Mutating a nanobody against a Camelina pentatricopeptide repeat protein

The binder covers a mostly helical surface near the target's N-terminus, where hydrophobic side chains lie among lysines and acidic residues. The target is the mitochondrial-like pentatricopeptide repeat-containing protein At1g02370, isoform X1, from Camelina sativa, possibly a single domain of it. The binder is a 113-residue nanobody. All structures and effects described here come from computation, and none from experiment.

Target sequence: MGETLDFIIREKEKKGVSITQSQADLVSAAEQLDKEGKHEYALEIFQWMDKKKMSFSPSQLAVFLNIIAKTRGLDAAEAYFKKIDPNIDRMDTRSKNWPAYVTLLLLKRESKKNLAKASCWSPSQ

Starting nanobody: QVQLVESGGGLVQPGRSLRLSCAASGYTLSGSILAWYRQAPGKQRELVASILGPNDTVYADSVKGRFTISRDNGKNTVYLQMNSLKPEDTAVYYCNVAFLNYWGQGTQVTVSS

Folding the sequences together gives this model.
């Protein structure tokens, strides 16, 4: 499951090398899997990084939220964001995770538009 | 239908070189995290080398300085250049895309005088 990634991080820690580049490469790999329709595998990469207590940049968090929404649904993405930033009700443009919060809001807006379209198509027959 | 096909193994004398290839079909290797593993008879499979990006490679201590992992995105292929081979390198070598449960049949490398 994460044997290769555990090995990579362990070897870099032995050398005292920053894992910032490795984290960026992992996010890029997840984005590539997502583009190819392999959303569950993209999720696994992010979940492994999360289990290892890696801090996500705001842009990385935004990518993760999109993948959670595709795989587990919007409610799961919102729940995860609230776990990471419990002060969601006080979110503003100065907040560290503002870009990820905007992503969450956009996902919610698109979800409402899709529900409205479905309602218009099948009211009776 | 992801397929990974390893090749390039063989019987060689100590000190010689081999280049292993792993060609992928049904999956684009560009941007992926790739690894070579090996398994000797009666031993657990061990990770040998991994490539995360163009300049981001990691090796097991037992192969550092002798093995080089590389990728050719145009051929959708990952390589393992193995120099200064030792009898201890005798194993079946497998390539793998990290997090994917896709494994090839492997390619046998035997280093013997």
């Amino acid at each position: 499951m994460g044997e290769t990634l555990d090995f990579i991080i362990r070897e870099k820690e032995k050398k005292g090398v920053s894992i910032t580049q490795s984290q960026a490469d992992l996010v890029s790999a997840a984005e590539q899997l997502d583009k190819e329709g392999k959303h569950e595998y993209a999720l696994e990469i992010f979940q492994w990084m999360d289990k290892k207590k890696m801090s996500f940049s705001p842009s990385q968090l935004a990518v993760f939220l999109n993948i959670i929404a595709k795989t587990r649904g919007l409610d799961a993405a919102e729940a995860y964001f609230k776990k990471i930033d419990p002060n969601i009700d006080r979110m503003d443009t100065r907040s560290k995770n503002w870009p990820a919060y905007v992503t969450l809001l956009l996902l919610k807006r698109e979800s409402k538009k899709n529900l409205a379209k479905a309602s218009c198509w099948s009211p009776s027959q | 239908q992801v397929q990974l096909v390893e090749s390039g193994g063989g019987l060689v004398q100590p000190g010689r070189s081999l280049r292993l290839s792993c060609a992928a079909s049904g999956y684009t290797l560009s941007g992926s995290i790739l690894a070579w593993y090996r398994q000797a008879p009666g031993k657990q499979r061990e990770l040998v080398a991994s490539i995360l990006g163009p300049n981001d490679t990691v090796y097991a201590d037992s192969v550092k300085g002798r093995f080089t992992i590389s990728r050719d995105n145009g051929k959708n292929t990952v390589y393992l250049q193995m120099n200064s081979l030792k009898p201890e390198d005798t194993a079946v070598y497998y390539c793998n895309v990290a997090f994917l449960n896709y494994w090839g049949q492997g390619t046998q490398v035997t280093v013997s005088s």

Numbering runs sequentially along each chain and follows no antibody scheme. At the start, the binder's framework and CDR2 cover the target's first helix, from E3 to K15. CDR1 reaches target L26, A29, L33 and K38, while CDR3 meets target M1, T4, L5, Y41 and I45. Each round mutates the best design so far and is compared with it. Mutations carry forward only where stated.

Round 1. What does I33S+L52S do, placing serines in CDR1 and CDR2? Result: Predicted binding is reduced. Binder I33 originally rests against target L26 and A29, and binder L52 against target I8, S22 and D25. The variant cannot be placed reliably. Lost hydrophobic surface is a likely cause, though the two mutations cannot be separated.

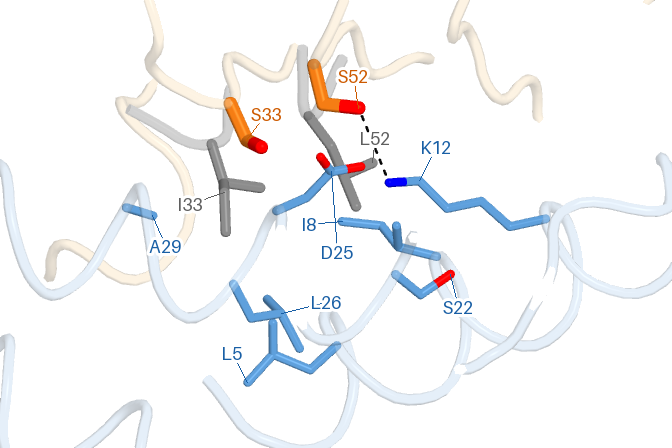
I33S+L52S near target I8, D25, L26 and A29, with old side chains gray, new ones orange and target residues blue. Dashes in these pictures mark polar contacts in a single prediction; the text goes by what most predictions agree on, which may be fewer bonds.

Round 2. How does S50Q+Y59P in CDR2 fare? Result: It reduces predicted binding. Binder S50 sits against target I8, while Y59 only grazes target F7 and E11, and the variant's binding position is uncertain. Glutamine may crowd the site, or proline may distort the strand.

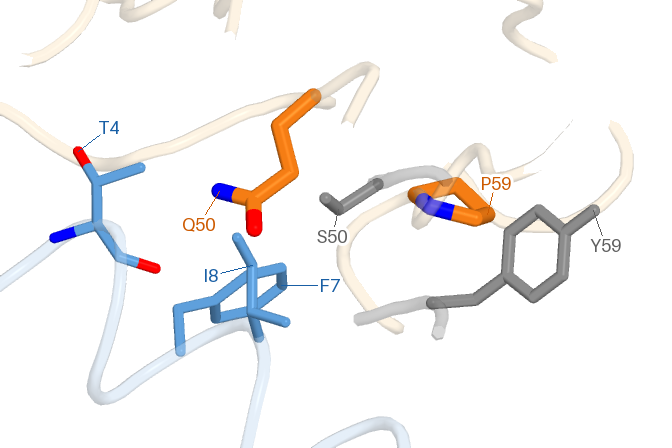
S50Q+Y59P beside target T4, F7 and I8.

Round 3. What follows from A98Y in CDR3? Result: Predicted binding is greatly improved, making this the best design so far. Alanine touches target T4, whereas tyrosine lies against target M1 and L5 and hydrogen-bonds to the M1 backbone. The binder also shifts, giving up some contacts but gaining a CDR1 grip: binder Y27 meets target Y41, the T28 backbone bonds to target K38, and S30 bonds to target E36. The gain may owe as much to this shift as to the ring.

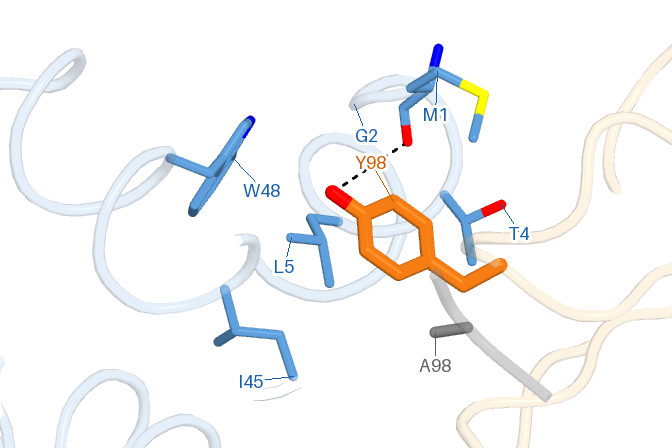
A98Y with target M1, G2, T4 and L5.

Round 4. What about L52F in CDR2? Result: Predicted binding is reduced. Phenylalanine keeps leucine's contact with target I8 but trades D25 for K12, and binder I33 moves from target A29 to I45. The rigid ring may fit this gap less well.

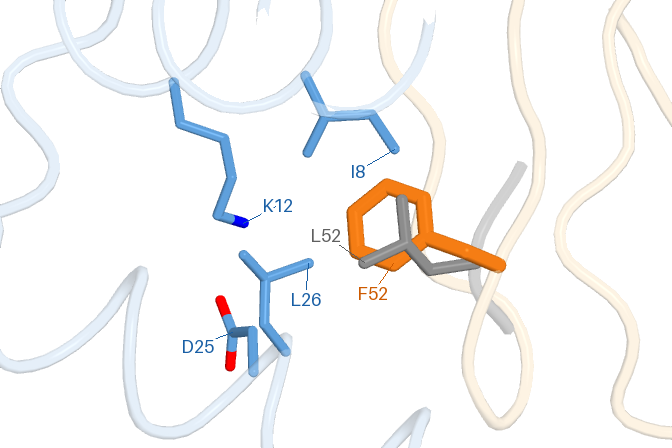
L52F among target I8, K12, D25 and L26.

Round 5. How does I33V+S50N, spanning CDR1 and CDR2, compare? Result: There is a large reduction in predicted binding. Beforehand, binder I33 touches target A29 and S50 touches target F7 and I8; afterwards, no dependable arrangement emerges. Either shortening the isoleucine or pushing an amide against hydrophobic residues could be responsible.

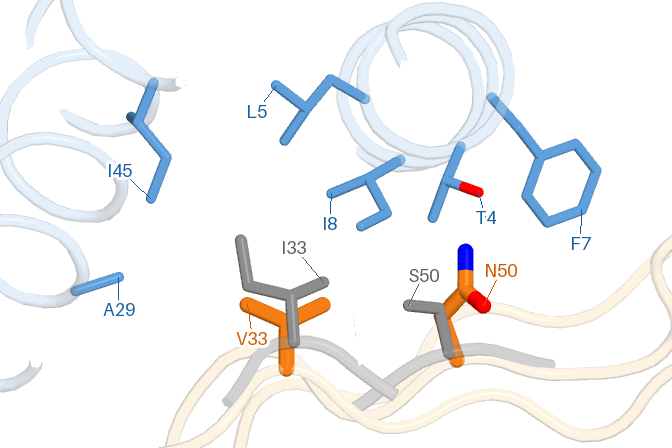
I33V+S50N near target F7, I8, A29 and I45.

Round 6. What happens with T57A in CDR2? Result: Predicted binding is essentially unchanged. This position hydrogen-bonds to target K15 through its backbone, and alanine preserves the bond, which probably explains the tolerance here.

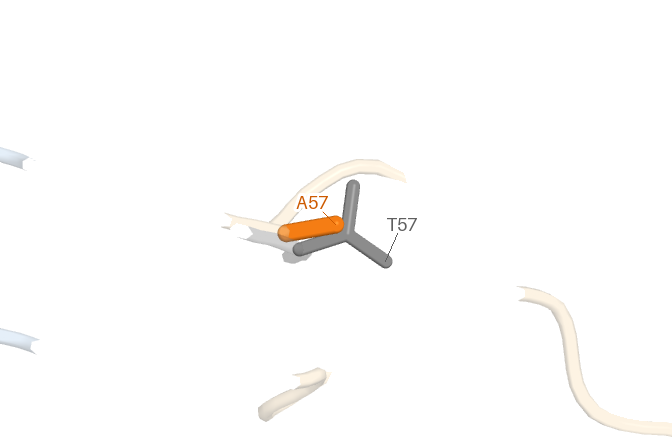
T57A, with no target residue near enough to draw.

Round 7. And V58I, next door in CDR2? Result: The mutation reduces predicted binding. Isoleucine touches target F7, I8 and E11 just as valine does, but binder T57 loses its bond to target K15 and I33 leaves target A29. The extra carbon may nudge the strand out of place.

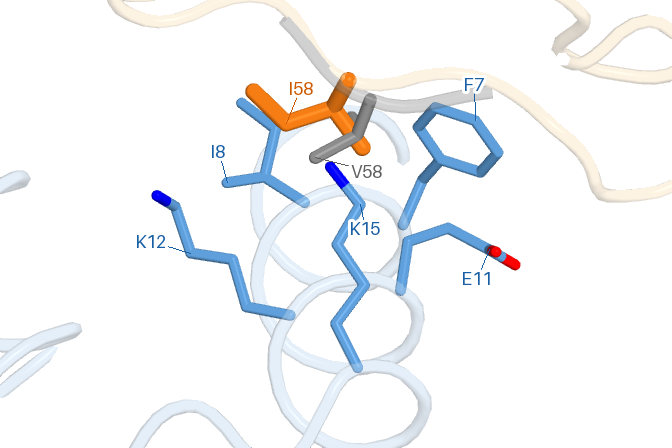
V58I with target F7, I8, E11 and K15.

Round 8. What does F99Y do in CDR3? Result: Predicted binding is reduced. Like phenylalanine, tyrosine lies against target L33 and Y41, and it adds a hydrogen bond to target E44. However, all three CDR1 contacts gained in round 3 disappear, which may cost more than the new bond supplies.

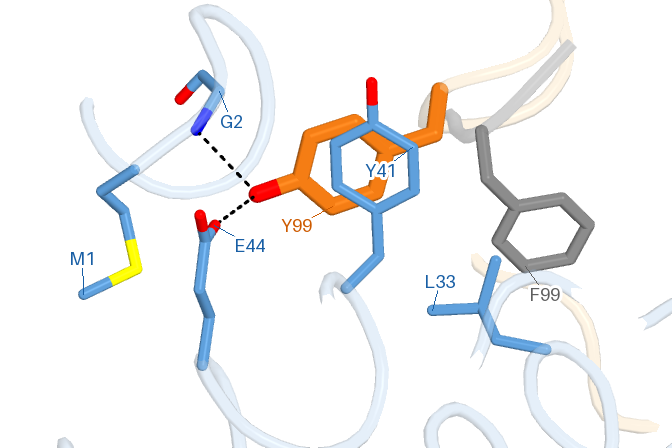
F99Y near target L33, Y41 and E44, with the old binder superimposed on the new pose.

Round 9. How does F99R fare at the same position? Result: It leaves predicted binding about unchanged. Arginine gives up target L33, stays against Y41 and forms a salt bridge with E44, while the CDR1 grip survives. Its long, charged side chain seems a fair exchange for the ring at this partly acidic site.

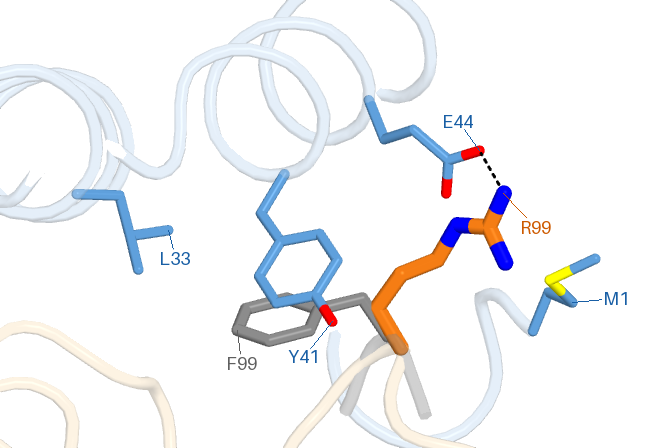
F99R beside target L33, Y41 and E44.

Round 10. What comes of T28I+S32I in CDR1? Result: Predicted binding is reduced. Binder I32 meets target Q32 and L33, where serine made only slight contact. Yet position 28 loses its backbone bond to target K38, binder S30 loses its bonds to target E36 and K38, and Y27 leaves target Y41. The added hydrophobic contact apparently cannot compensate.

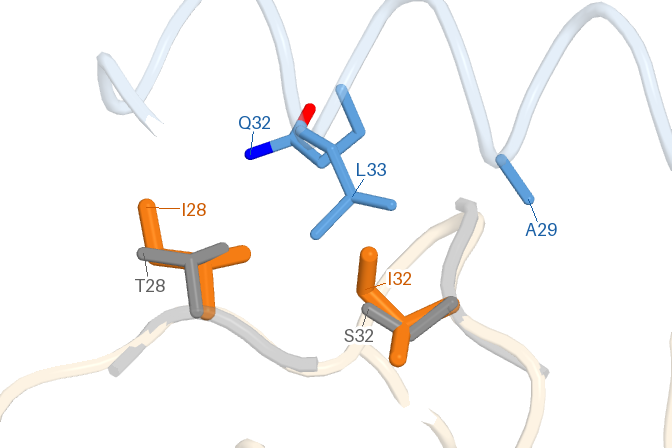
T28I+S32I near target A29, Q32 and L33, with the old binder superimposed on the new pose.

Round 11. What is the effect of G31L, also in CDR1? Result: Predicted binding is sharply reduced. Glycine lies lightly against target A29, Q32 and L33. Leucine meets target S28 instead, and the CDR1 grip on target E36, K38 and Y41 is lost. The loop probably has little room for a bulky side chain here.

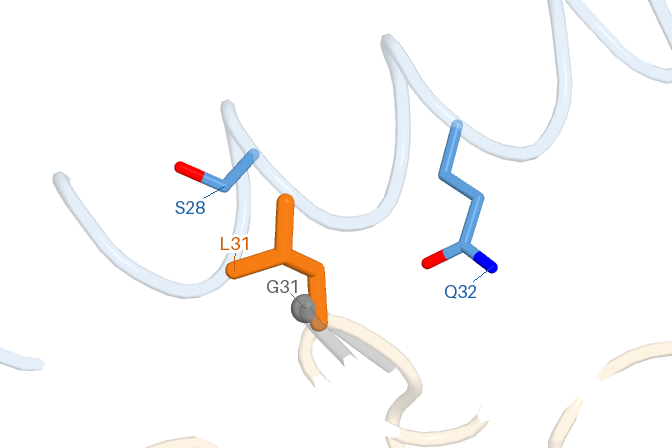
G31L by target S28 and Q32, with the old binder superimposed on the new pose.

Round 12. How does S50T+F99W, in CDR2 and CDR3, turn out? Result: The pair greatly reduces predicted binding. Binder position 50 still touches target F7 and I8, and position 99 still touches target L33, Y41 and E44. These contacts do not explain the drop, and neither mutation can be singled out.

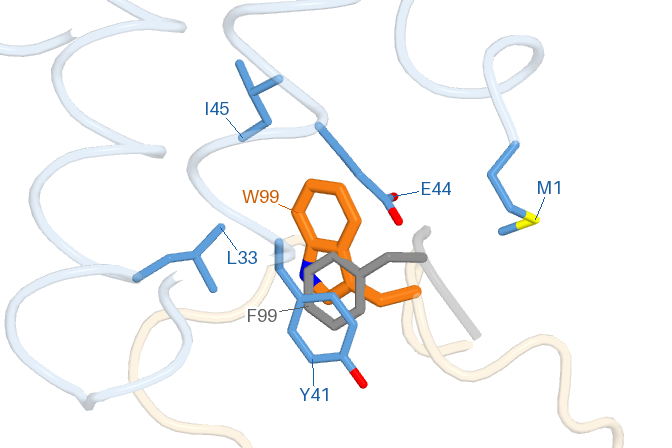
F99W among target L33, Y41, E44 and I45.

Round 13. What about I33W+N101F, in CDR1 and CDR3? Result: Predicted binding is strongly reduced. Binder I33 contacts target A29 and N101 only brushes target M1, but with two aromatic replacements the complex cannot be modelled with confidence. Crowding by either ring is plausible.

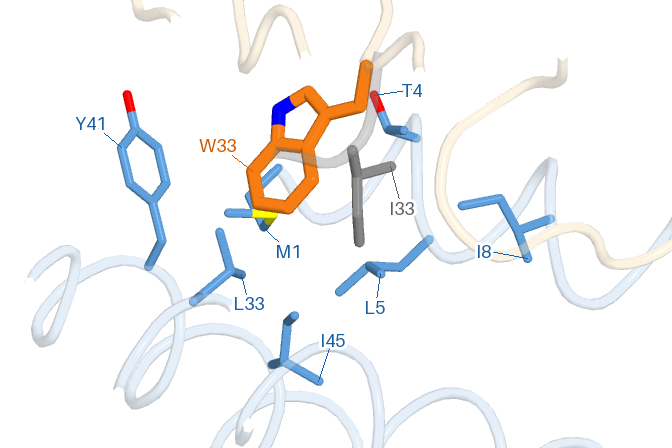
I33W with target L5, I8, L33, Y41 and I45.

Round 14. What follows when A35K+Y98E puts charges into CDR1 and CDR3? Result: Again, predicted binding is greatly reduced. Binder A35 lies near target T4, and Y98 holds target M1 and L5; the variant has no reliable placement. Burying charges beside this largely uncharged patch is probably costly.

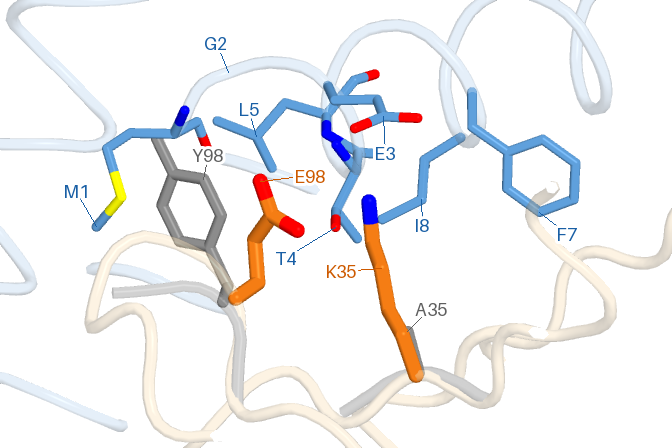
A35K+Y98E near target M1, T4 and L5, with the variant superimposed on the earlier design's pose.

Round 15. How does G31M in CDR1 compare? Result: Predicted binding is reduced. Methionine only skims target S28, A29 and Q32, and the same CDR1 contacts vanish as with leucine. Its flexibility may soften the penalty, but both rounds suggest that this position favors glycine's small size.

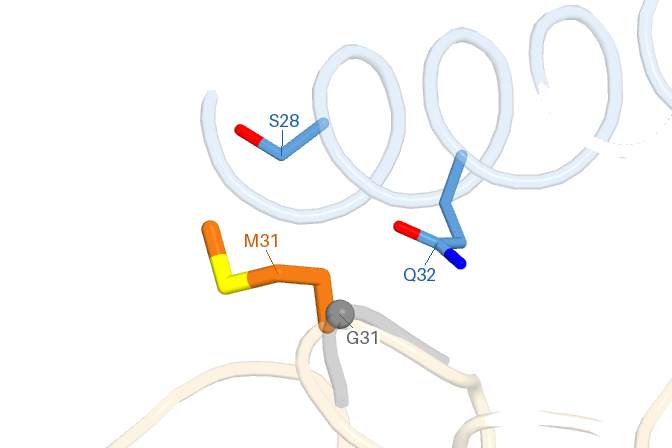
G31M by target S28 and Q32, with the old binder superimposed on the new pose.

Round 16. What does S30G+V58N do across CDR1 and CDR2? Result: Predicted binding is improved, and this becomes the best design so far. Position 30 gives up its bonds to target E36 and K38, but the backbones of binder G31 and L29, respectively, take them over. Binder N58 leaves target F7 and I8, stays against E11 and hydrogen-bonds to K15. A more pliable loop, a polar partner for lysine, or both may account for the gain.

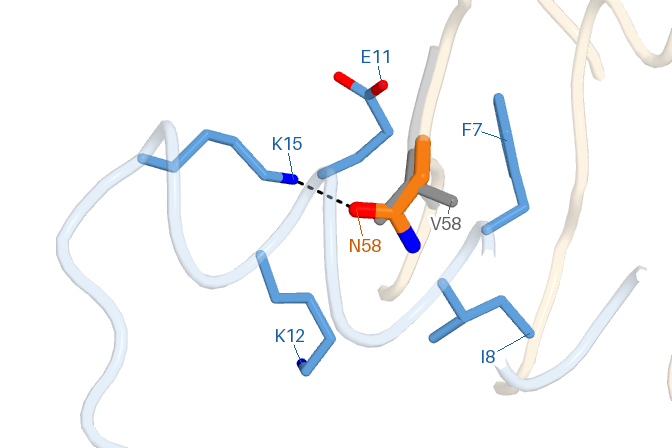
V58N with target F7, I8, E11 and K15.

Round 17. What does T57A do in this new background? Result: This time predicted binding is greatly reduced. The backbone bond to target K15 is lost, as are the contacts of binder Y27 and T28 with target K38 and of Y27 with target Y41. Set beside round 6, this suggests that alanine is tolerated only when the binder keeps its position and that bond.

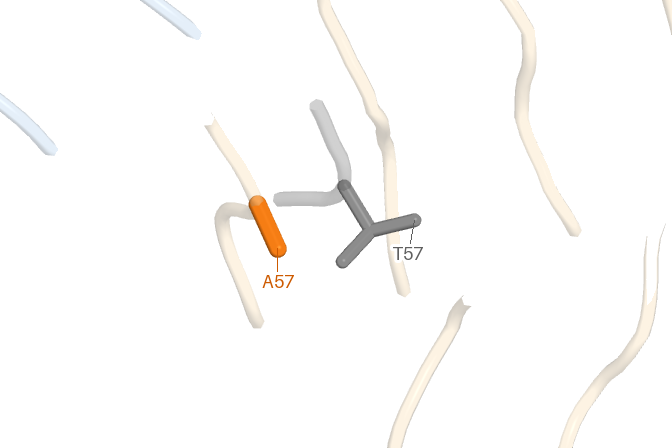
T57A, with no target residue within drawing range.

Round 18. What happens with P54N+T57A in CDR2? Result: Predicted binding is about unchanged. Binder N54 lightly touches target Q32, where proline has no lasting contact, and A57 retains the backbone bond to target K15. Replacing proline may let the loop accommodate alanine, although binder L52 leaves target I8 and D25.

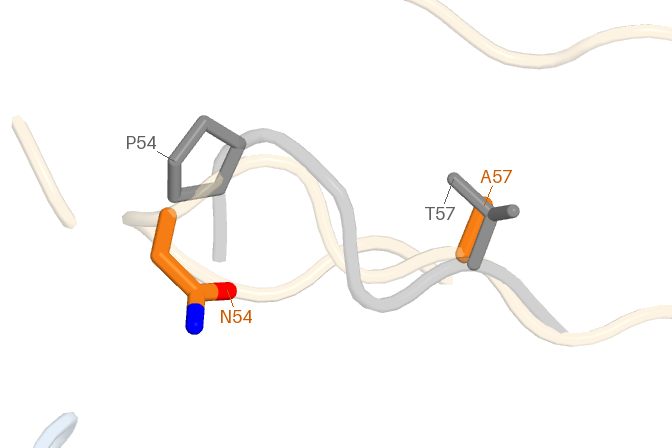
P54N+T57A, with no target residue close enough to show.

Round 19. How does P54N+Y98A, in CDR2 and CDR3, fare? Result: Predicted binding is improved, and both mutations are kept. Binder N54 again grazes target Q32. Alanine surrenders tyrosine's contacts with target M1 and L5, but binder F99 now reaches L5, and framework L47 and A60 gain target E3 and F7. The tyrosine may be dispensable once CDR1 is anchored by other means, though neither mutation is tested alone here.

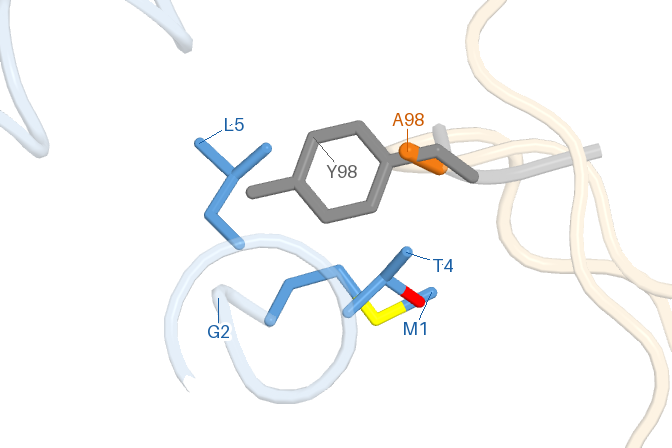
Y98A beside target M1, G2, T4 and L5.

The design from round 19 is the best overall. It differs from the start by S30G+P54N+V58N, its interface is modelled with confidence, and its predicted binding is greatly improved.

Final nanobody: QVQLVESGGGLVQPGRSLRLSCAASGYTLGGSILAWYRQAPGKQRELVASILGNNDTNYADSVKGRFTISRDNGKNTVYLQMNSLKPEDTAVYYCNVAFLNYWGQGTQVTVSS

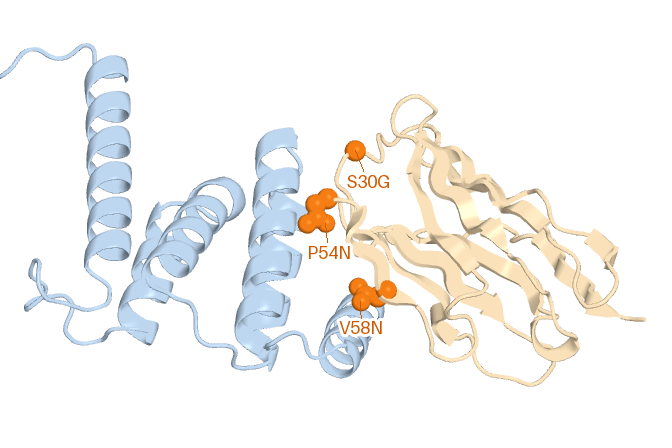
The final complex, with the target pale blue, the binder pale orange and side chains that differ from the start shown as orange spheres.

What does this target want from a binder? The predictions favor a close-fitting CDR1, with aromatic Y27 against target K38 and Y41, glycine at 31, and backbone bonds from positions 28, 29 and 31 to target K38 and E36. Binder I33 supplies hydrophobic contact with target A29 and I45. In CDR3, F99 covers target M1, L5, Y41 and I45, with L100 also on Y41. Arginine at 99 is tolerated in an earlier background, and the best residue at 98 depends on context.

Along the target's first helix, the predictions favor binder Y37 at E3 and T4, with L47, small S50 and A60 around F7. The charged end takes polar partners: binder T57 and N58 bond to target K15, while D56, D61 and K64 pair with target K12, K14 and E11, respectively.

The predictions disfavor bulk at binder position 31, phenylalanine at 52, isoleucine at 58 and tyrosine at 99. Replacing I33, enlarging S50 and adding charges at 35 and 98 also fare poorly, though only paired mutations test them. Above all, they disfavor gaining one local contact at the expense of CDR1's hold on target E36, K38 and Y41.